A tyrosine contacted by two binder helices marked the centre of the site on the target, the DesA/ISL3 alpha bundle tail domain-containing protein of Paraburkholderia hospita.

Target sequence: MDEPQRRQLPQIFANSQKLRTYIELRNELAAMWERSNASREQLLVQLQDWCHRAEQSGIKALQEFAMRLRRYA

Starting 94-residue minibinder: SEKEAALALLAEDLLDFVVTVAQVLKMIAKYLAAARGDDDDDVKKIAKKLEKKMEKIMKRVSKKIDKAKKKPLNEEVIDELIDDAVKEAMKLFD

Computed backbone of the complex, before any changes:
């Protein structure tokens, strides 16, 4: 993932807090995936932390997604 | 146009979420299989199913983005696309 290009959104998106929050959470989830040497224990901690942030995001769909992700693990 | 470029960037971000979820679920499946003592073929079967679901989901998300091209690009449309992409990604759990 190319951080500078992916972080720069057109100005017409600048006022969407939901989009900004979604992108941050997606990037954090991707970082978890890209750590190929993560231990199982590290993964579980990272998943719980991510799910907590998603549940606190104010985005209802992500709150539901986080609940499903916790049960999948 | 500026609208088309903006939608292309948004589309990339939304589709990247689906791909990311699929990769995370494959990694979780690998660790769960190791805990159960399942062999490598079981993990590969799960990963193949997730990839097939991901491809179908990405097509559905792309279709929703294409429909959004017909609307004025505003915060409500962006919010709807985010919700739709996340809801589609949840189908990976099924």
């Amino acid at each position: 993932m190319d951080e500078p290009q992916r972080r720069q959104l057109p100005q017409i998106f600048a006022n969407s807090q939901k989009l900004r929050t979604y992108i941050e959470l997606r990037n954090e989830l991707a970082a978890m995936w890209e750590r190929s040497n993560a231990s199982r224990e590290q993964l579980l901690v990272q998943l719980q932390d991510w799910c907590h942030r998603a549940e606190q995001s104010g985005i209802k769909a992500l709150q539901e997604f986080a609940m499903r992700l916790r049960r999948y693990a | 146009s500026e609208k088309e470029a903006a939608l292309a960037l948004l589309a990339e971000d939304l589709l990247d979420f689906v791909v990311t979820v699929a990769q995370v679920l494959k990694m979780i499946a690998k660790y769960l299989a190791a805990a159960r003592g399942d062999d490598d073929d079981d993990v590969k079967k799960i990963a193949k199913k997730l990839e097939k679901k991901m491809e179908k989901i990405m097509k559905r998300v792309s279709k929703k983005i294409d429909k959004a091209k017909k609307k004025p690009l505003n915060e409500e449309v962006i919010d709807e696309l985010i919700d739709d992409a996340v809801k589609e990604a949840m189908k990976l759990f099924d």

All structures and outcomes described here came from computation, and no affinity was measured. Binder helices 1 and 3 formed most of the interface. Each candidate introduced one or more replacements into the best binder so far, termed the reference.

## Candidate 1: V24T

Binder V24, in helix 1, rested against target L29. The V24T variant was predicted to bind better. Threonine contacted target W33 and hydrogen-bonded to it, suggesting a benefit from adding a hydroxyl without adding bulk. This candidate became the reference.

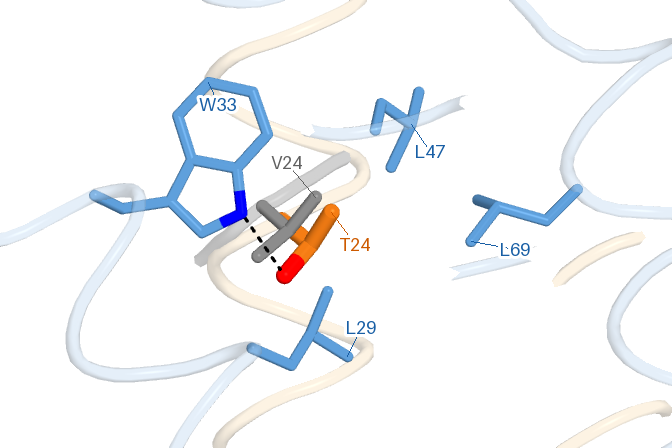
V24T beside target L29 and W33, with the old side chain gray, the new one orange and target residues blue. Here and below, any dashes link polar atoms that lie close in one sampled model; a bond that most other predictions lack is treated as absent in the text.

## Candidate 2: D13I/Q23R

In helix 1, binder D13 touched target I23 and formed a salt bridge with target R26, while binder Q23 had no steady partner. The predicted outcome of D13I/Q23R was an improvement. Isoleucine met target Y22 and I23, and arginine lay against target W33. The added packing may have outweighed the lost salt bridge, though neither replacement was tested alone. Both were carried forward.

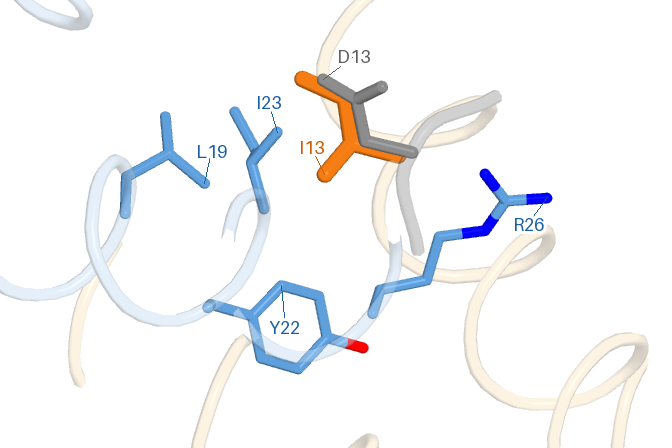
D13I with target L19, Y22, I23 and R26.

## Candidate 3: A6Y/I82A

Binder A6 (helix 1) touched target P10 and F13, and binder I82 (helix 3) touched target K18, L19 and Y22. When A6Y/I82A was introduced, predicted binding declined. Tyrosine added target L9, but alanine retained only target Y22, so the loss of helix 3 packing may have dominated.

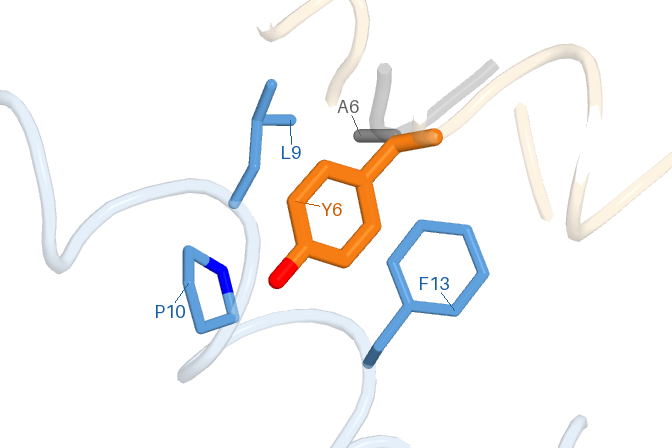
A6Y with target L9, P10 and F13.

## Candidate 4: L14K/R23K

Binder L14 engaged target Y22 through packing and a backbone hydrogen bond, and binder R23 touched target W33. The L14K/R23K variant was predicted to bind worse. Binder K23 kept its partner, whereas K14 only grazed the tyrosine. A charge at position 14 may have been unsuitable, but the two effects were not separated.

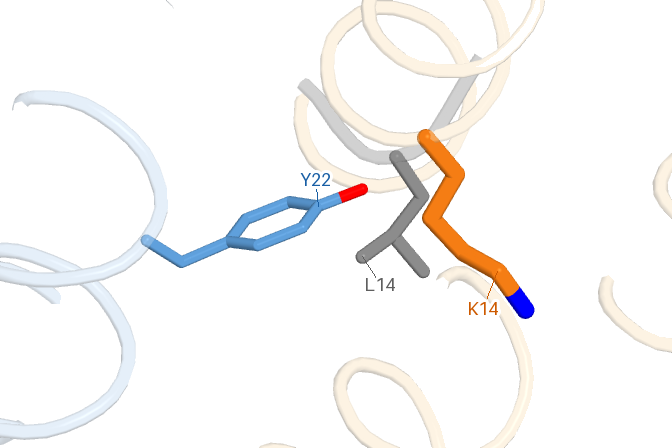
L14K beside target Y22.

## Candidate 5: L10S

Binder L10, in helix 1, lay against target F13 and L19. The computed outcome of L10S was a loss of engagement. Serine kept only marginal contact with target F13, probably being too short and polar to cover this hydrophobic patch.

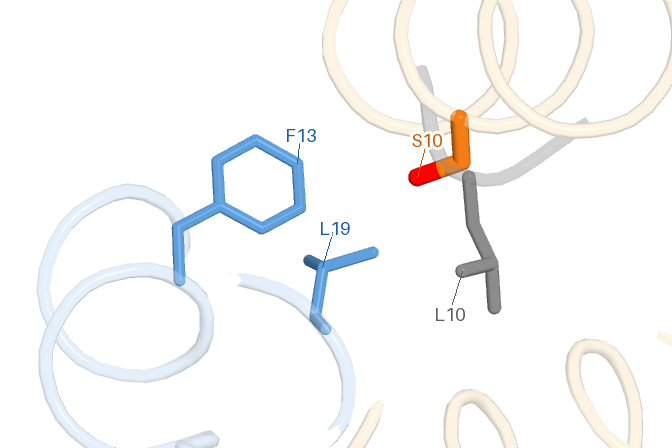
L10S with target F13 and L19.

## Candidate 6: A29S/A35V

Late in helix 1, binder A29 and A35 brushed target Y72 and R40, respectively. With A29S/A35V, predicted binding held steady. Serine hydrogen-bonded to target Y72 and valine leaned on target R40, but these peripheral contacts apparently added little. The reference was retained.

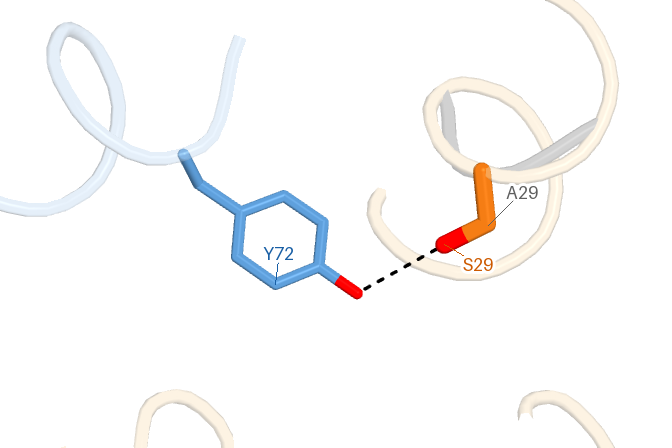
A29S beside target Y72.

## Candidate 7: F17L

Binder F17, midway along helix 1, contacted target Y22, R26 and F65. The F17L variant was predicted to bind far worse. Leucine kept the first two partners but lost target F65, suggesting that the reach of the aromatic ring mattered beyond hydrophobicity alone.

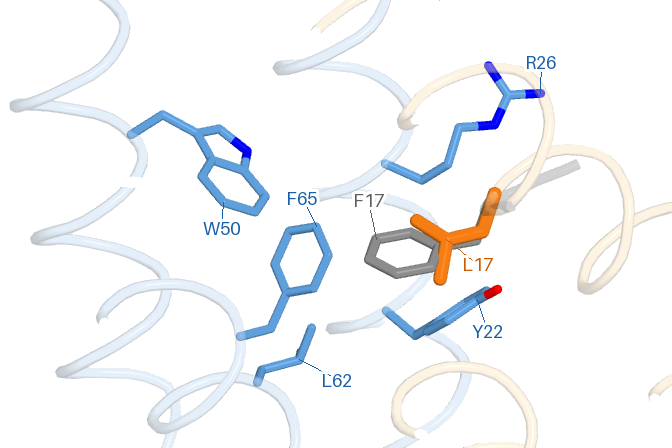
F17L with target Y22, R26, W50, L62 and F65.

## Candidate 8: L25T/A85H

Binder L25 (helix 1) rested on target Y72, and binder A85 (helix 3) scarcely reached target Y22. L25T/A85H produced essentially no change in modelled engagement and was not kept. Threonine preserved its contact, while histidine hydrogen-bonded to target Y22. That tyrosine lost its bond to the binder L14 backbone and its contact with binder V86, perhaps cancelling the gain.

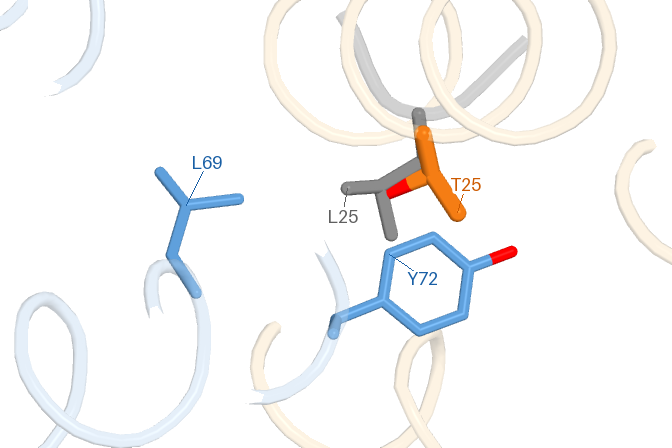
L25T with target L69 and Y72.

## Candidate 9: L14N

Binder L14 lay against target Y22 and bonded to it through the backbone. When L14N was introduced, predicted binding held steady, and the reference stayed. Asparagine both touched and hydrogen-bonded to the tyrosine. Polarity was thus tolerated here, possibly because asparagine, unlike lysine, maintained this contact.

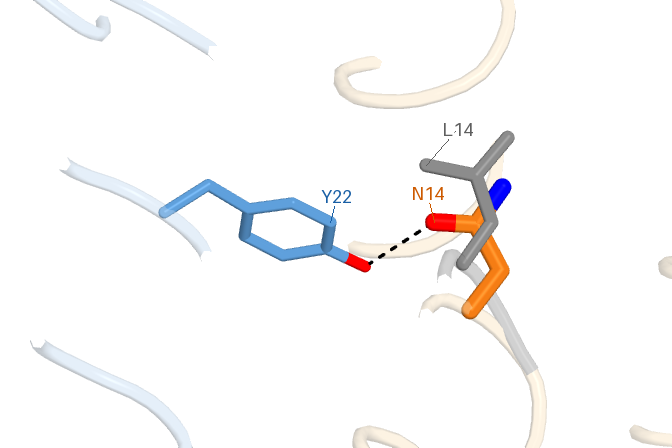
L14N beside target Y22.

## Candidate 10: L32K/V86I

Binder L32 (helix 1) skimmed target R40, Y72 and A73, while binder V86 (helix 3) sat among target Y22, A61, L62 and F65. The L32K/V86I variant was predicted to bind better. Lysine hydrogen-bonded to the backbone of target Y72, and isoleucine kept valine's partners. The new bond, fuller packing or both could have been responsible. This candidate became the reference.

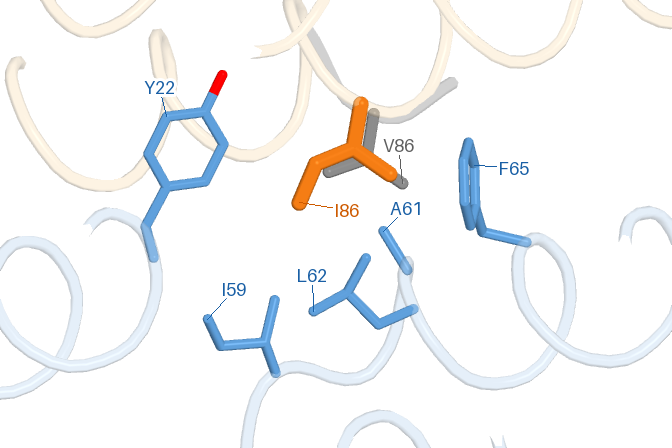
V86I with target Y22, A61, L62 and F65.

## Candidate 11: I86D

Binder I86 occupied the hydrophobic patch of target Y22, A61, L62 and F65. The predicted outcome of I86D was a large loss. Aspartate hydrogen-bonded to target Y22 but lost target L62 and F65. The bond probably could not repay the lost packing and the cost of removing water from a carboxylate.

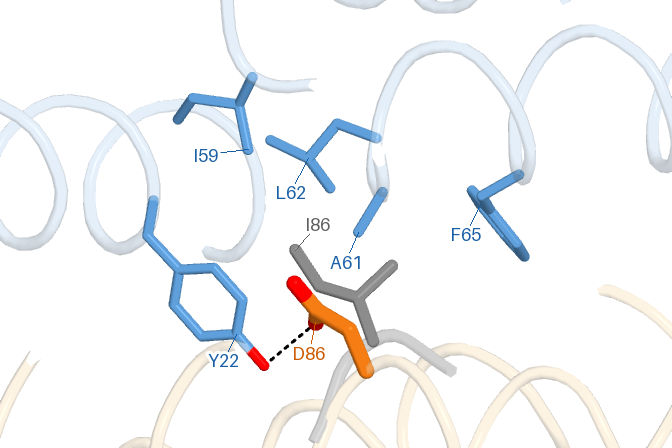
I86D with target Y22, A61, L62 and F65.

## Candidate 12: N74T/I78V

Binder N74, in a loop, grazed target I12, and binder I78 (helix 3) contacted target I12 and F13. With N74T/I78V, computed binding held steady, and neither replacement was kept. Threonine remained marginal and valine retained only target F13, suggesting that contact with target I12 contributed little.

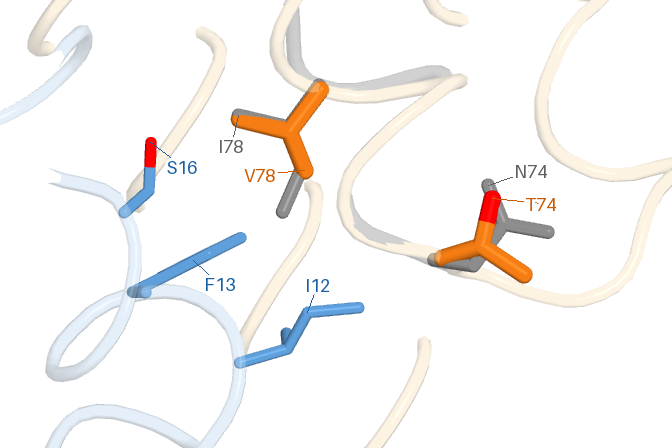
N74T/I78V with target I12, F13 and S16.

## Candidate 13: M27F

Binder M27, in helix 1, touched target W33 and L43. The M27F variant was predicted to bind no differently and was set aside. Phenylalanine met the same residues, so either large hydrophobic side chain appeared sufficient.

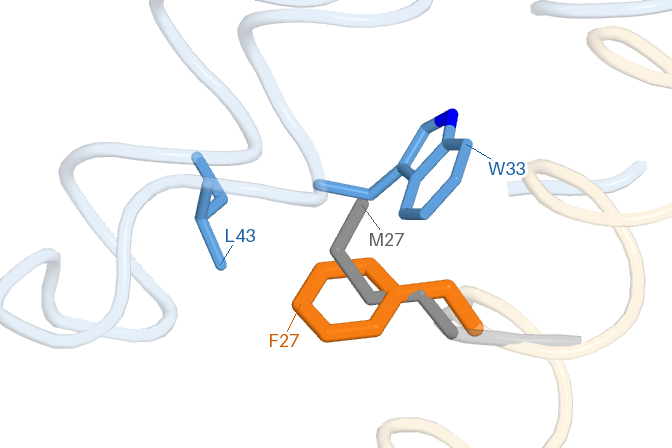
M27F with target W33 and L43.

## Candidate 14: V21W/D79N

Binder V21 (helix 1) contacted target F65, and binder D79 (helix 3) contacted target K18. The modelled outcome of V21W/D79N was a large loss. Tryptophan reached target L29, L62 and F65, and asparagine added a hydrogen bond to target S16. Binder F17 exchanged target F65 for W50 and L62, suggesting crowding by the tryptophan, although its effect was not isolated.

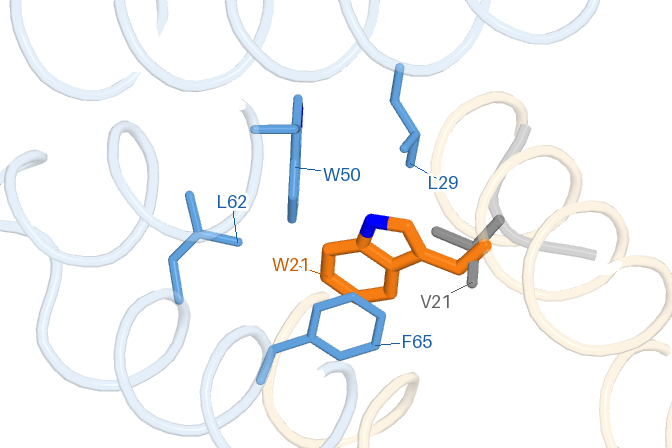
V21W with target L29, W50, L62 and F65.

## Candidate 15: V21A/M54K

Binder V21 touched target F65, whereas binder M54 (helix 2) had no persistent target contact. When V21A/M54K was introduced, predicted binding held steady. Alanine still reached target F65 and lysine stayed off the interface, which may explain the tolerance. The reference was unchanged.

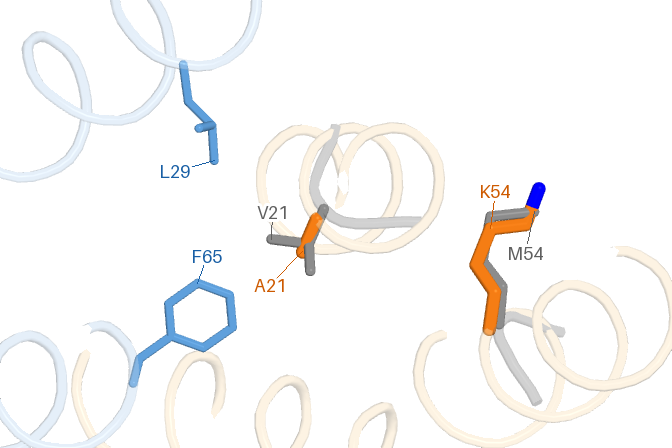
V21A/M54K with target L29 and F65.

## Candidate 16: L73I/A85D

Binder loop residue L73 lightly touched target L9 and I12, as binder A85 did target Y22. The L73I/A85D variant was predicted to bind about equally and was not adopted. Isoleucine settled against target I12, and aspartate hydrogen-bonded to target Y22. The tyrosine again lost its bond to the binder L14 backbone, suggesting an even exchange.

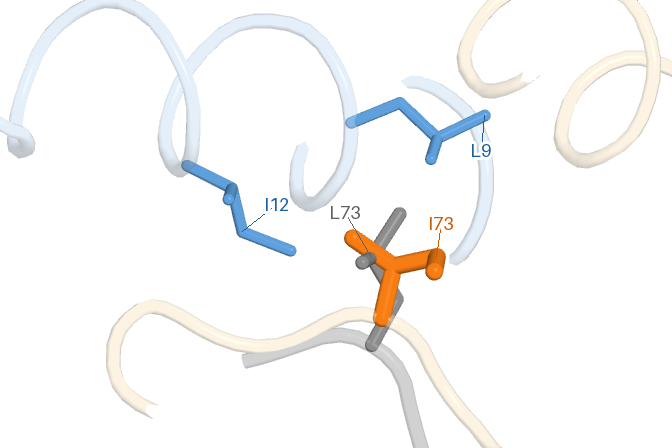
L73I with target L9 and I12.

## Candidate 17: F93D

Binder F93, at the end of helix 3, nestled among target F65, R68, L69 and Y72. The predicted outcome of F93D was a large loss. Aspartate retained only target Y72, with a hydrogen bond, and binder K32 lost its bond to that residue. A small charged group presumably left the ring's largely nonpolar site unfilled.

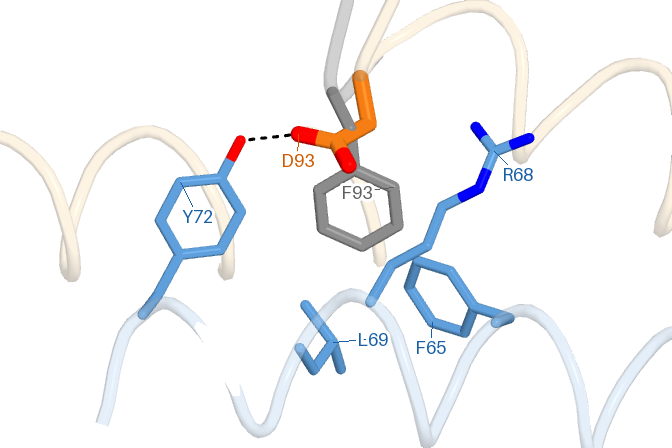
F93D with target F65, R68, L69 and Y72.

## Candidate 18: A29E/M58A

Binder A29 brushed target Y72, and binder M58 (helix 2) had no steady partner on the target. With A29E/M58A, predicted binding held steady, and the reference stayed. Glutamate lay against target Y72 and hydrogen-bonded to it, while alanine remained outside the interface. As with serine, a bond from position 29 may have offered little over bonding to water.

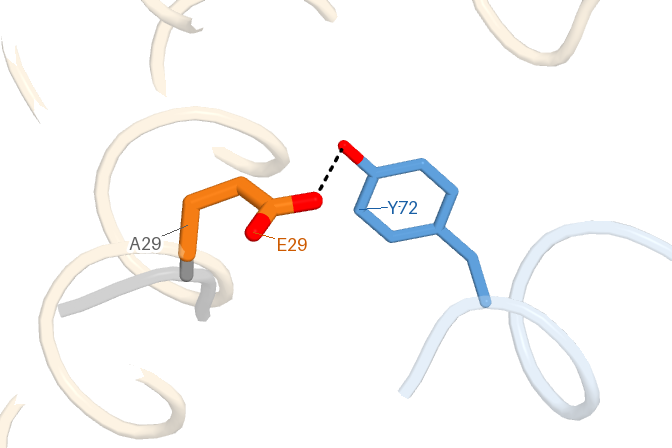
A29E beside target Y72.

## Candidate 19: V21A

Binder V21, which contacted target F65, was replaced on its own. The V21A variant was predicted to bind no differently and was not retained. Alanine preserved that contact, and binder F17 gained target L62 while binder I86 lost target F65. Neighbouring residues apparently adjusted to the smaller side chain at little cost.

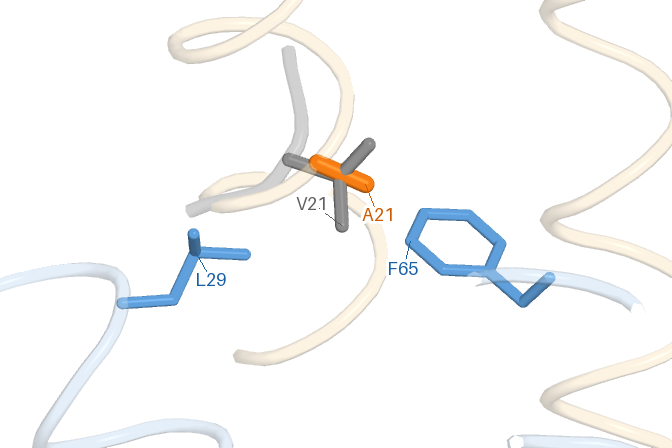
V21A with target L29 and F65.

## Final design

The best design was candidate 10, which carried D13I/Q23R/V24T/L32K/V86I. It was predicted to bind far better than the starting design, and its interface was modelled with confidence.

Final sequence: SEKEAALALLAEILLDFVVTVARTLKMIAKYKAAARGDDDDDVKKIAKKLEKKMEKIMKRVSKKIDKAKKKPLNEEVIDELIDDAIKEAMKLFD

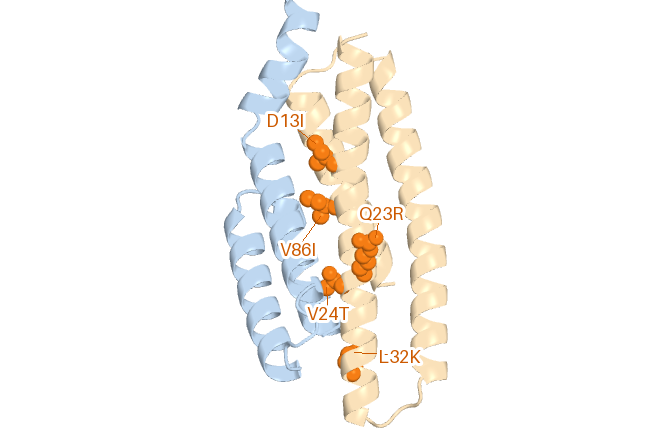
The final complex, with the target pale blue, the binder pale orange and side chains that differ from the start as orange spheres.

## What the target favored

The predictions favored hydrophobic coverage of target Y22, F65 and their neighbours, supplied by phenylalanines at binder positions 17 and 93 and a branched aliphatic residue at 86. They also favored leucine at binder position 10 against target F13 and L19 and, less certainly, isoleucine at binder position 82.

Threonine was preferred to valine at binder position 24, although its bond to target W33 did not persist in the final model. Binder I13 with R23, and K32 with I86, were favored as pairs. Binder position 14 accepted leucine or asparagine, 21 valine or alanine, and 27 methionine or phenylalanine.

The predictions argued against aspartate at binder positions 86 and 93, leucine at 17 and serine at 10. Paired replacements also cast doubt on bulk at 21 and lysine at 14. Candidates that added hydrogen bonds from binder positions 29 or 85 showed no predicted gain, and new bonds did not compensate for lost packing around target F65.